# Interface edits in a nanobody against a bacterial HTH arsR-type domain-containing protein

This site on a bacterial HTH arsR-type domain-containing protein poses a mixed chemical problem. Across its helices, strand and loops, a binder meets nonpolar side chains, exposed backbone and charges of both signs, and it must cover the first without leaving the polar groups unpaired.

Target sequence: MATMSDKAQHPHPIDAERVAHAKARVPSAEDAGRLTSLLSMMADPVRLRLIYALDVSEELCVGDLAIALEVSEDSVSYALKLLRSAGLVVTRKQGRVVFNRLAEDFPEPLRDHCLRQLVAITRR

Starting nanobody (VHH): QVQLVESGGALVQPGGSLRLSCAASGFESPPIANRWYRQAPGKEREWVAGMNLLLGIISYEDSVKGRFTISRDDARNTVYLQMNSLKPEDTAVYYCNVQKNTEYWGQGTQVTVSS

Modelled complex:
């Protein structure tokens, strides 16, 4: 049912119980800022595909990532630099080769829900 | 020169508590992340706890969750691992790890849980 009184100048709160419920449970502005910063690191096709590749293959060097993603090594290196600067990717040296891997404390909900499940939904 | 020095490792009975410290020096700016790892004899090094200072995330390996707490004293540039309800399987050398652009490792401190 549409209400005639849902204009911006109507008395508020309209539903005090739902407002109180939401207020008690919404994250703080500071926490929301941290979450959006984390999500923005995934909001890029090259970075997203790079994270996915490291998640499924555990670790890969720049050259192998470039092959797997079919992009230039410069694009991979730039994306890795951003992810390392955010603490989401770490490196391991073996001889002259530098392997990249997701940090051990990479947020698990993002790996399970945002990365693995959402990408699976979009596949055809 | 960047240095990480762990301390606080000791011999303790099962059920006991220890507080490990990792004093960092030689850094020009705060780190991106602080992490603790451990290595038991004959096993590979494993991650224990992490604190991502940039993203504000604290996380723990499942077997220590609820028993261990990572914390940081910014003024002293020191990271702690409070270890409660210790078990014999917690016996290991504990390593401090700091990430900026690369990772830095401490020398380790021995924790032994034995009756």
């Amino acid at each position: 049912m549409a209400t005639m009184s849902d204009k911006a100048q109507h008395p508020h709160p309209i539903d005090a119980e739902r407002v109180a419920h939401a207020k008690a449970r919404v994250p703080s502005a500071e926490d929301a800022g941290r979450l959006t910063s984390l999500l923005s690191m995934m909001a890029d096709p090259v970075r997203l595909r790079l994270i996915y590749a490291l998640d499924v293959s555990e670790e890969l060097c720049v050259g192998d990532l470039a092959i797997a993603l079919e992009v230039s090594e410069d694009s991979v290196s730039y994306a890795l630099k951003l992810l390392r600067s955010a603490g989401l990717v770490v490196t391991r040296k073996q001889g002259r080769v530098v392997f990249n891997r997701l940090a051990e404390d990479f947020p698990e909900p993002l790996r399970d829900h945002c990365l693995r499940q959402l990408v699976a939904i979009t596949r055809r | 020169q960047v240095q990480l020095v762990e301390s606080g490792g000791a011999l303790v009975q099962p059920g006991g508590s220890l507080r490990l410290s990792c004093a960092a020096s030689g850094f020009e700016s705060p780190p991106i992340a602080n992490r603790w790892y451990r290595q038991a004899p004959g096993k590979e090094r494993e991650w224990v706890a992490g604190m991502n200072l940039l993203l504000g995330i604290i996380s723990y390996e499942d077997s220590v969750k609820g028993r261990f707490t990572i914390s940081r004293d910014d003024a002293r540039n020191t990271v702690y691992l409070q270890m409660n309800s210790l078990k014999p399987e917690d016996t290991a050398v504990y390593y401090c790890n700091v990430q900026k652009n690369t990772e830095y490792w401490g020398q380790g401190t021995q924790v032994t849980v034995s009756s």

All structures and outcomes here are computed, and none has been checked by experiment. Numbering is sequential along each chain and follows no antibody scheme. Every edit is to the binder, and the starting design is the first running best.

1. R35F, L54T and L55A give a large predicted loss. Binder R35 forms a salt bridge with target D105 and a hydrogen bond to the target G87 backbone, neither of which phenylalanine can supply. Binder L54 rests on target A86, and binder L55 on target L38 and L88. The variant cannot be placed reliably, so its new contacts are unknown.

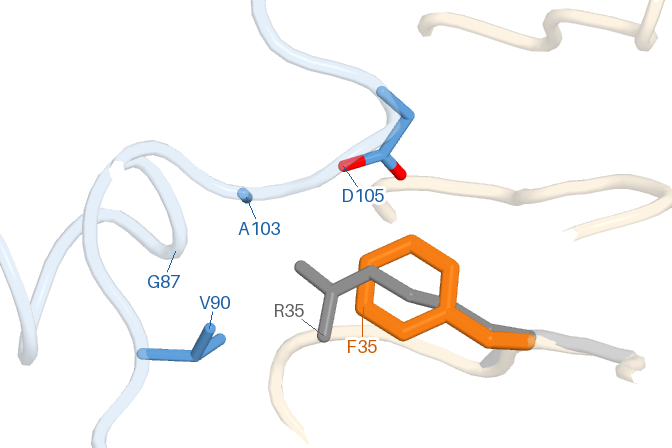
R35F is overlaid on the earlier pose near target G87, V90 and D105, with the old side chain gray, the new one orange and target residues blue. Throughout, dashed lines are the polar contacts of just the one model drawn; the discussion ignores those that don't recur across predictions.

2. I32L, G50Y, S59R and Q99E are expected to reduce affinity sharply. Beforehand, binder I32 contacts target S85, and binder Q99 hydrogen-bonds to the backbone of target R84 and V89. No dependable complex emerges, but glutamate lacks glutamine's hydrogen-bond donor, which may contribute.

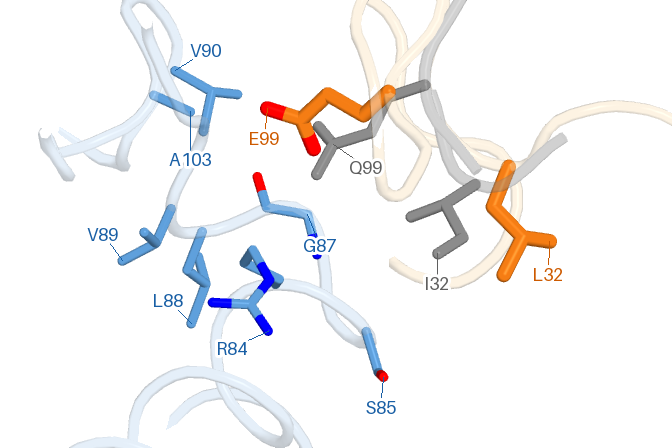
Q99E and I32L are overlaid on the earlier pose near target R84, S85 and V89.

3. With I32V, R35Y, L55I and S59T, the predicted loss is large, and the binding mode is uncertain. Three edits are fairly conservative, whereas R35Y removes the charge that pairs with target D105. That makes it a likely cause, though it is not isolated.

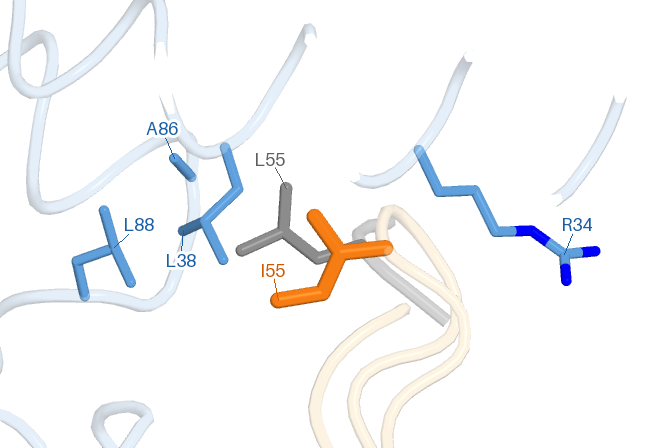
L55I is overlaid on the earlier pose near target L38, A86 and L88.

4. N52W, I57W, Q99D and K100Y bring a large predicted loss. They replace both binder amides that bond to target backbone, N52 (to A86) and Q99 (to R84 and V89), and add bulk beside target P107. Without a trustworthy structure, lost bonds and crowding both remain possible.

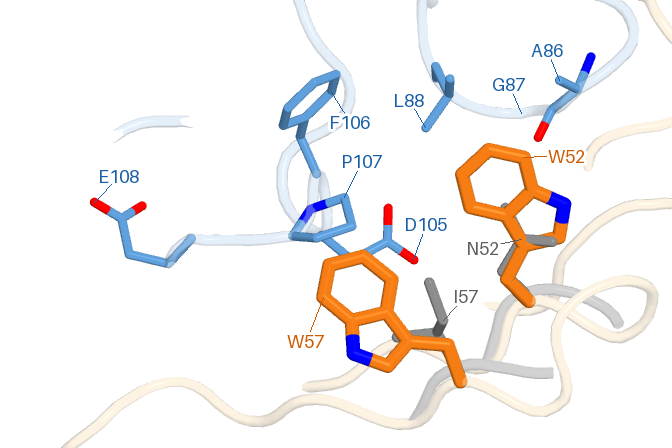
N52W and I57W are overlaid on the earlier pose near target A86, L88 and P107.

5. R35L with L55F is expected to reduce affinity greatly. Leucine cannot reproduce the salt bridge to target D105. Whether binder F55 suits target L38 and L88 stays open, since the edits come together and the new geometry is unresolved.

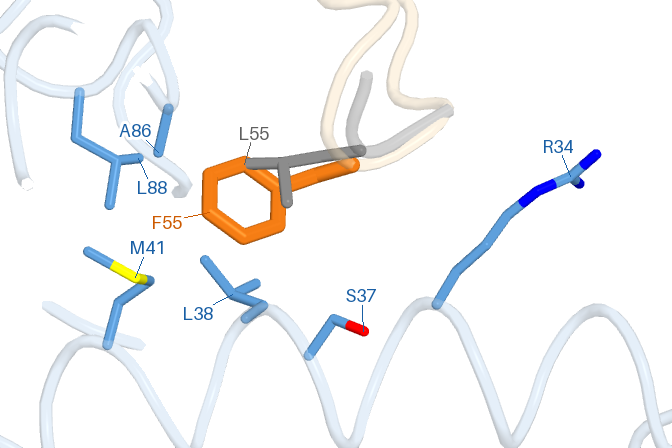
L55F is overlaid on the earlier pose near target L38, M41 and L88.

6. L54P, I57Y and E103L yield a large predicted gain and become part of the running best. Binder I57 contacts only target P107, whereas Y57 also reaches target L38 and L88. Binder P54 stays on target A86, and binder L103 meets target V90 with a hydrocarbon in place of an acid. The unedited binder L55 adds target S37, M41 and A86. Fuller nonpolar coverage plausibly explains the gain, but no single edit can be credited.

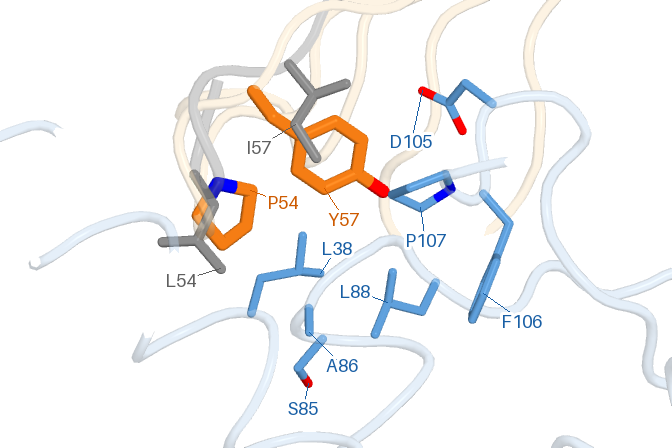
I57Y and L54P are shown with target L38, A86, L88 and P107.

7. I32P, S59V and L103R leave predicted affinity essentially unchanged and are not carried forward. Binder R103 keeps target V90 and bonds to the target T91 backbone, while the binder L53 backbone gains a bond to target R34. However, binder V59 lacks serine's bond to the target D105 backbone, binder P32 only grazes target S85, and binder P54 and L55 leave target A86. These shifts may cancel.

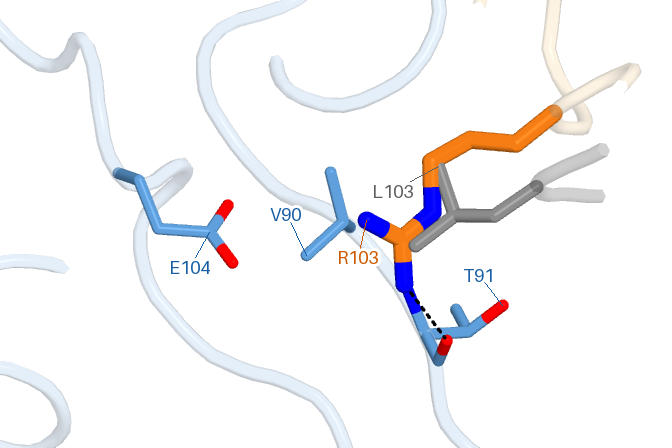
L103R is shown with target V90, T91 and E104.

8. I32Y and T102G produce a large predicted loss, with no reliable placement. Binder I32 lies against target S85, and binder T102 has no consistent partner, so the contacts do not explain the result. Glycine might loosen the binder's CDR3 loop.

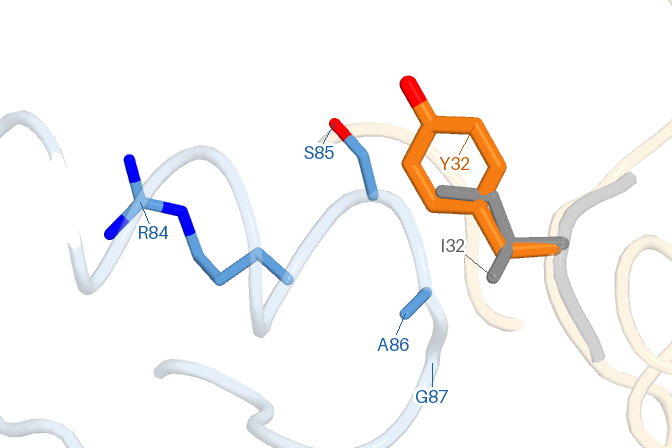
I32Y is overlaid on the earlier pose near target R84, S85 and A86.

9. G50R, L55I and Y57L are expected to reduce affinity markedly. In the running best, binder L55 and Y57 jointly cover target L38 and L88, and binder G50 just brushes target D105. Reshaping that cover or crowding position 50 could be responsible, though the new contacts are undetermined.

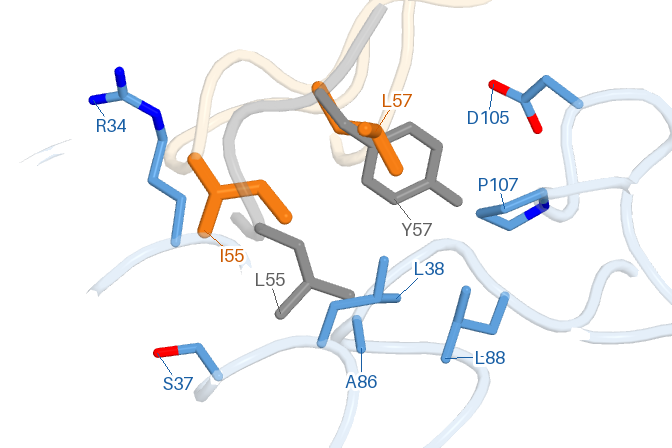
L55I and Y57L are overlaid on the earlier pose near target L38, L88 and P107.

10. For N52R, L55I and Y57I, a large loss is predicted. The binder gives up the amide bonded to the target A86 backbone and the ring spanning target L38, L88 and P107. Either may matter, but the modelled complex is too uncertain to tell.

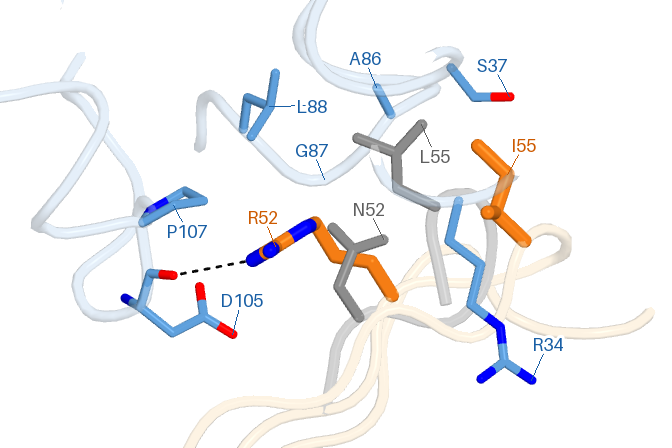
L55I and N52R are shown with target S37, A86, L88 and D105.

11. R35S, G56N, S59A and L103A lead to a large predicted loss and an ill-defined complex. The shorter side chains probably forfeit both polar links to target D105, from binder R35 and S59, and cover less of target V90.

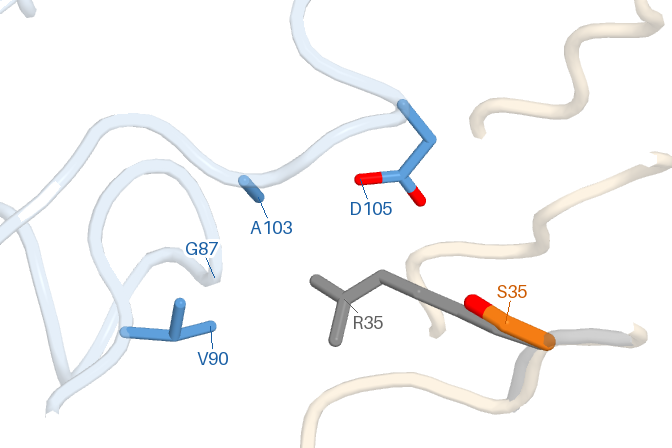
R35S is overlaid on the earlier pose near target G87 and D105.

12. R35Y, P54Y, L55I and Y57Q are expected to reduce affinity steeply. The charge facing target D105 disappears, and a polar amide replaces the ring over target L38 and L88. Both changes look unfavorable, although no credible structure shows their effect.

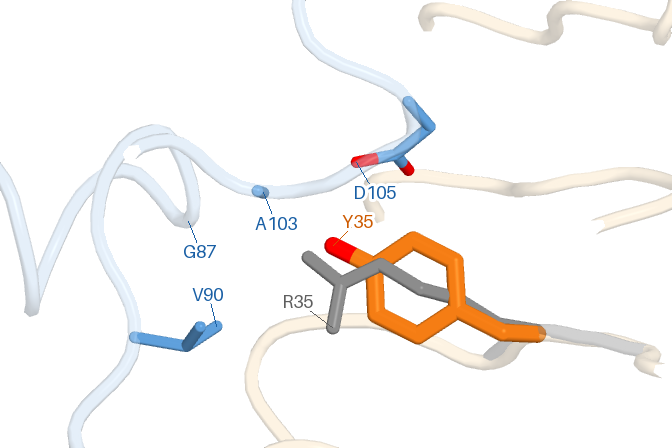
R35Y is overlaid on the earlier pose near target G87 and D105.

13. I32L, R35M, M51N and Q99E incur a large predicted loss, leaving the binder's position in doubt. Methionine is long like arginine but uncharged, and glutamate is shaped like glutamine but lacks its donor. Shape alone may therefore fail to satisfy target D105 and the nearby backbone.

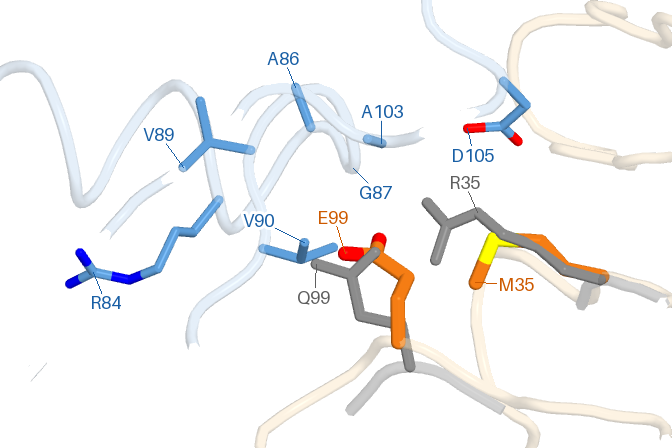
R35M and Q99E are overlaid on the earlier pose near target R84, G87, V89 and D105.

14. G50N and L55H result in a large predicted loss. Binder L55 sits among target S37, L38, M41, A86 and L88, a mostly nonpolar patch that may suit histidine poorly. Asparagine could also crowd binder position 50, and the unsettled geometry cannot separate these explanations.

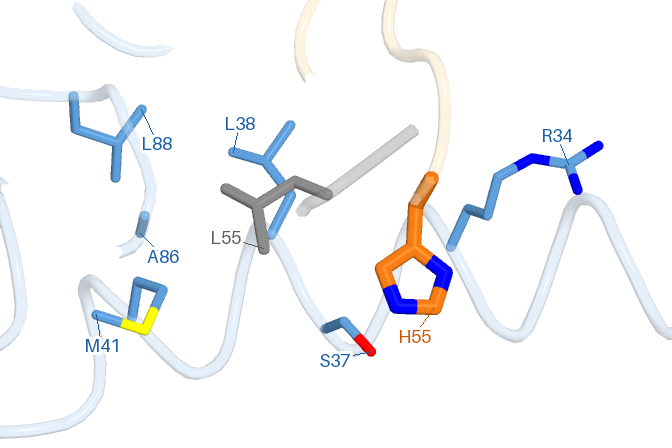
L55H is overlaid on the earlier pose near target S37, L38, M41 and L88.

15. R35K with G50N is expected to reduce affinity severely, and no firm binding mode appears. Lysine keeps the charge but may not bridge target D105 and G87 as arginine's branched head does. Since G50N also occurs in design 14, it could equally be the cause.

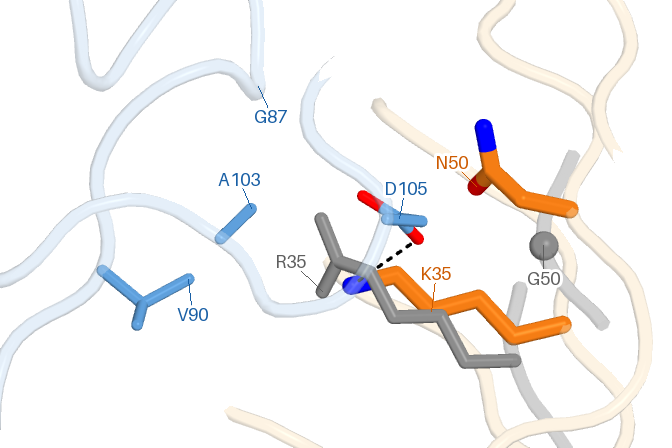
R35K and G50N are shown with target G87, V90 and D105.

16. P54V and Y57F are expected to enhance affinity, and both enter the running best. Binder V54 retains target A86. Binder F57 keeps target L88 and P107 and exchanges target L38 for D105, while binder S59 loses its bond to the target D105 backbone. The tyrosine hydroxyl appears dispensable, but the contacts do not clearly explain the gain.

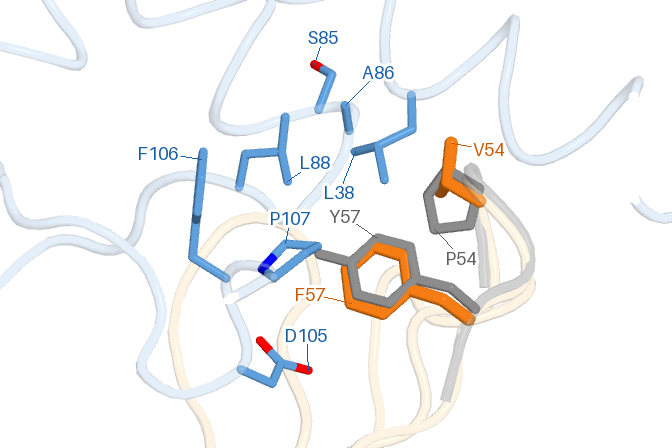
Y57F and P54V are shown with target A86, L88, D105 and P107.

17. I32Y, L55Y, G56L and N101D give a predicted gain and are kept. Binder Y32 adds target R84 to S85, and binder L56 lies against target R34, which glycine scarcely reaches. Binder Y55 preserves the contacts with target S37, L38, A86 and L88, while binder position 101 still has no lasting partner. Added packing against the two arginines may help, though no edit is isolated. I32Y also occurs in design 8, suggesting that the loss there reflects T102G or the different surrounding sequence.

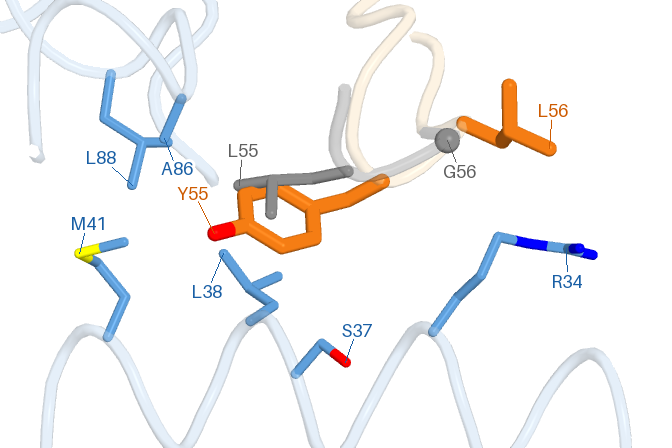
L55Y and G56L are shown with target R34, S37, L38 and L88.

Design 17 is the best overall, with a confidently modelled interface and a large predicted gain over the start. It carries I32Y, L54V, L55Y, G56L, I57F, N101D and E103L.

Final sequence: QVQLVESGGALVQPGGSLRLSCAASGFESPPYANRWYRQAPGKEREWVAGMNLVYLFISYEDSVKGRFTISRDDARNTVYLQMNSLKPEDTAVYYCNVQKDTLYWGQGTQVTVSS

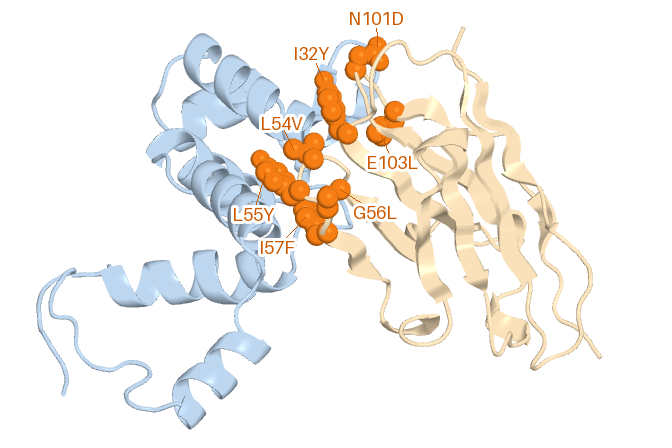
The whole final complex is shown with the target pale blue, the binder pale orange and side chains that differ from the start as orange spheres.

The predictions favor a preserved polar core: binder R35 pairing with target D105 and the G87 backbone, and the amides of binder N52 and Q99 bonding to the backbone of target A86, R84 and V89. Binder framework residues Y37 and W47, which are never edited, lie against target E104.

Around this core, they favor broad packing. That means an aromatic ring at binder 57 over target L88 and P107, leucine or tyrosine at binder 55 against target L38 and L88, and a compact nonpolar residue at binder 54 on target A86. Binder Y32, L56 and L103 extend the coverage to target R84, R34 and V90, respectively.

The predictions disfavor replacing binder R35, N52 or Q99, or adding a side chain at binder G50. Every design that does so shows a large predicted loss, although always in company with other edits.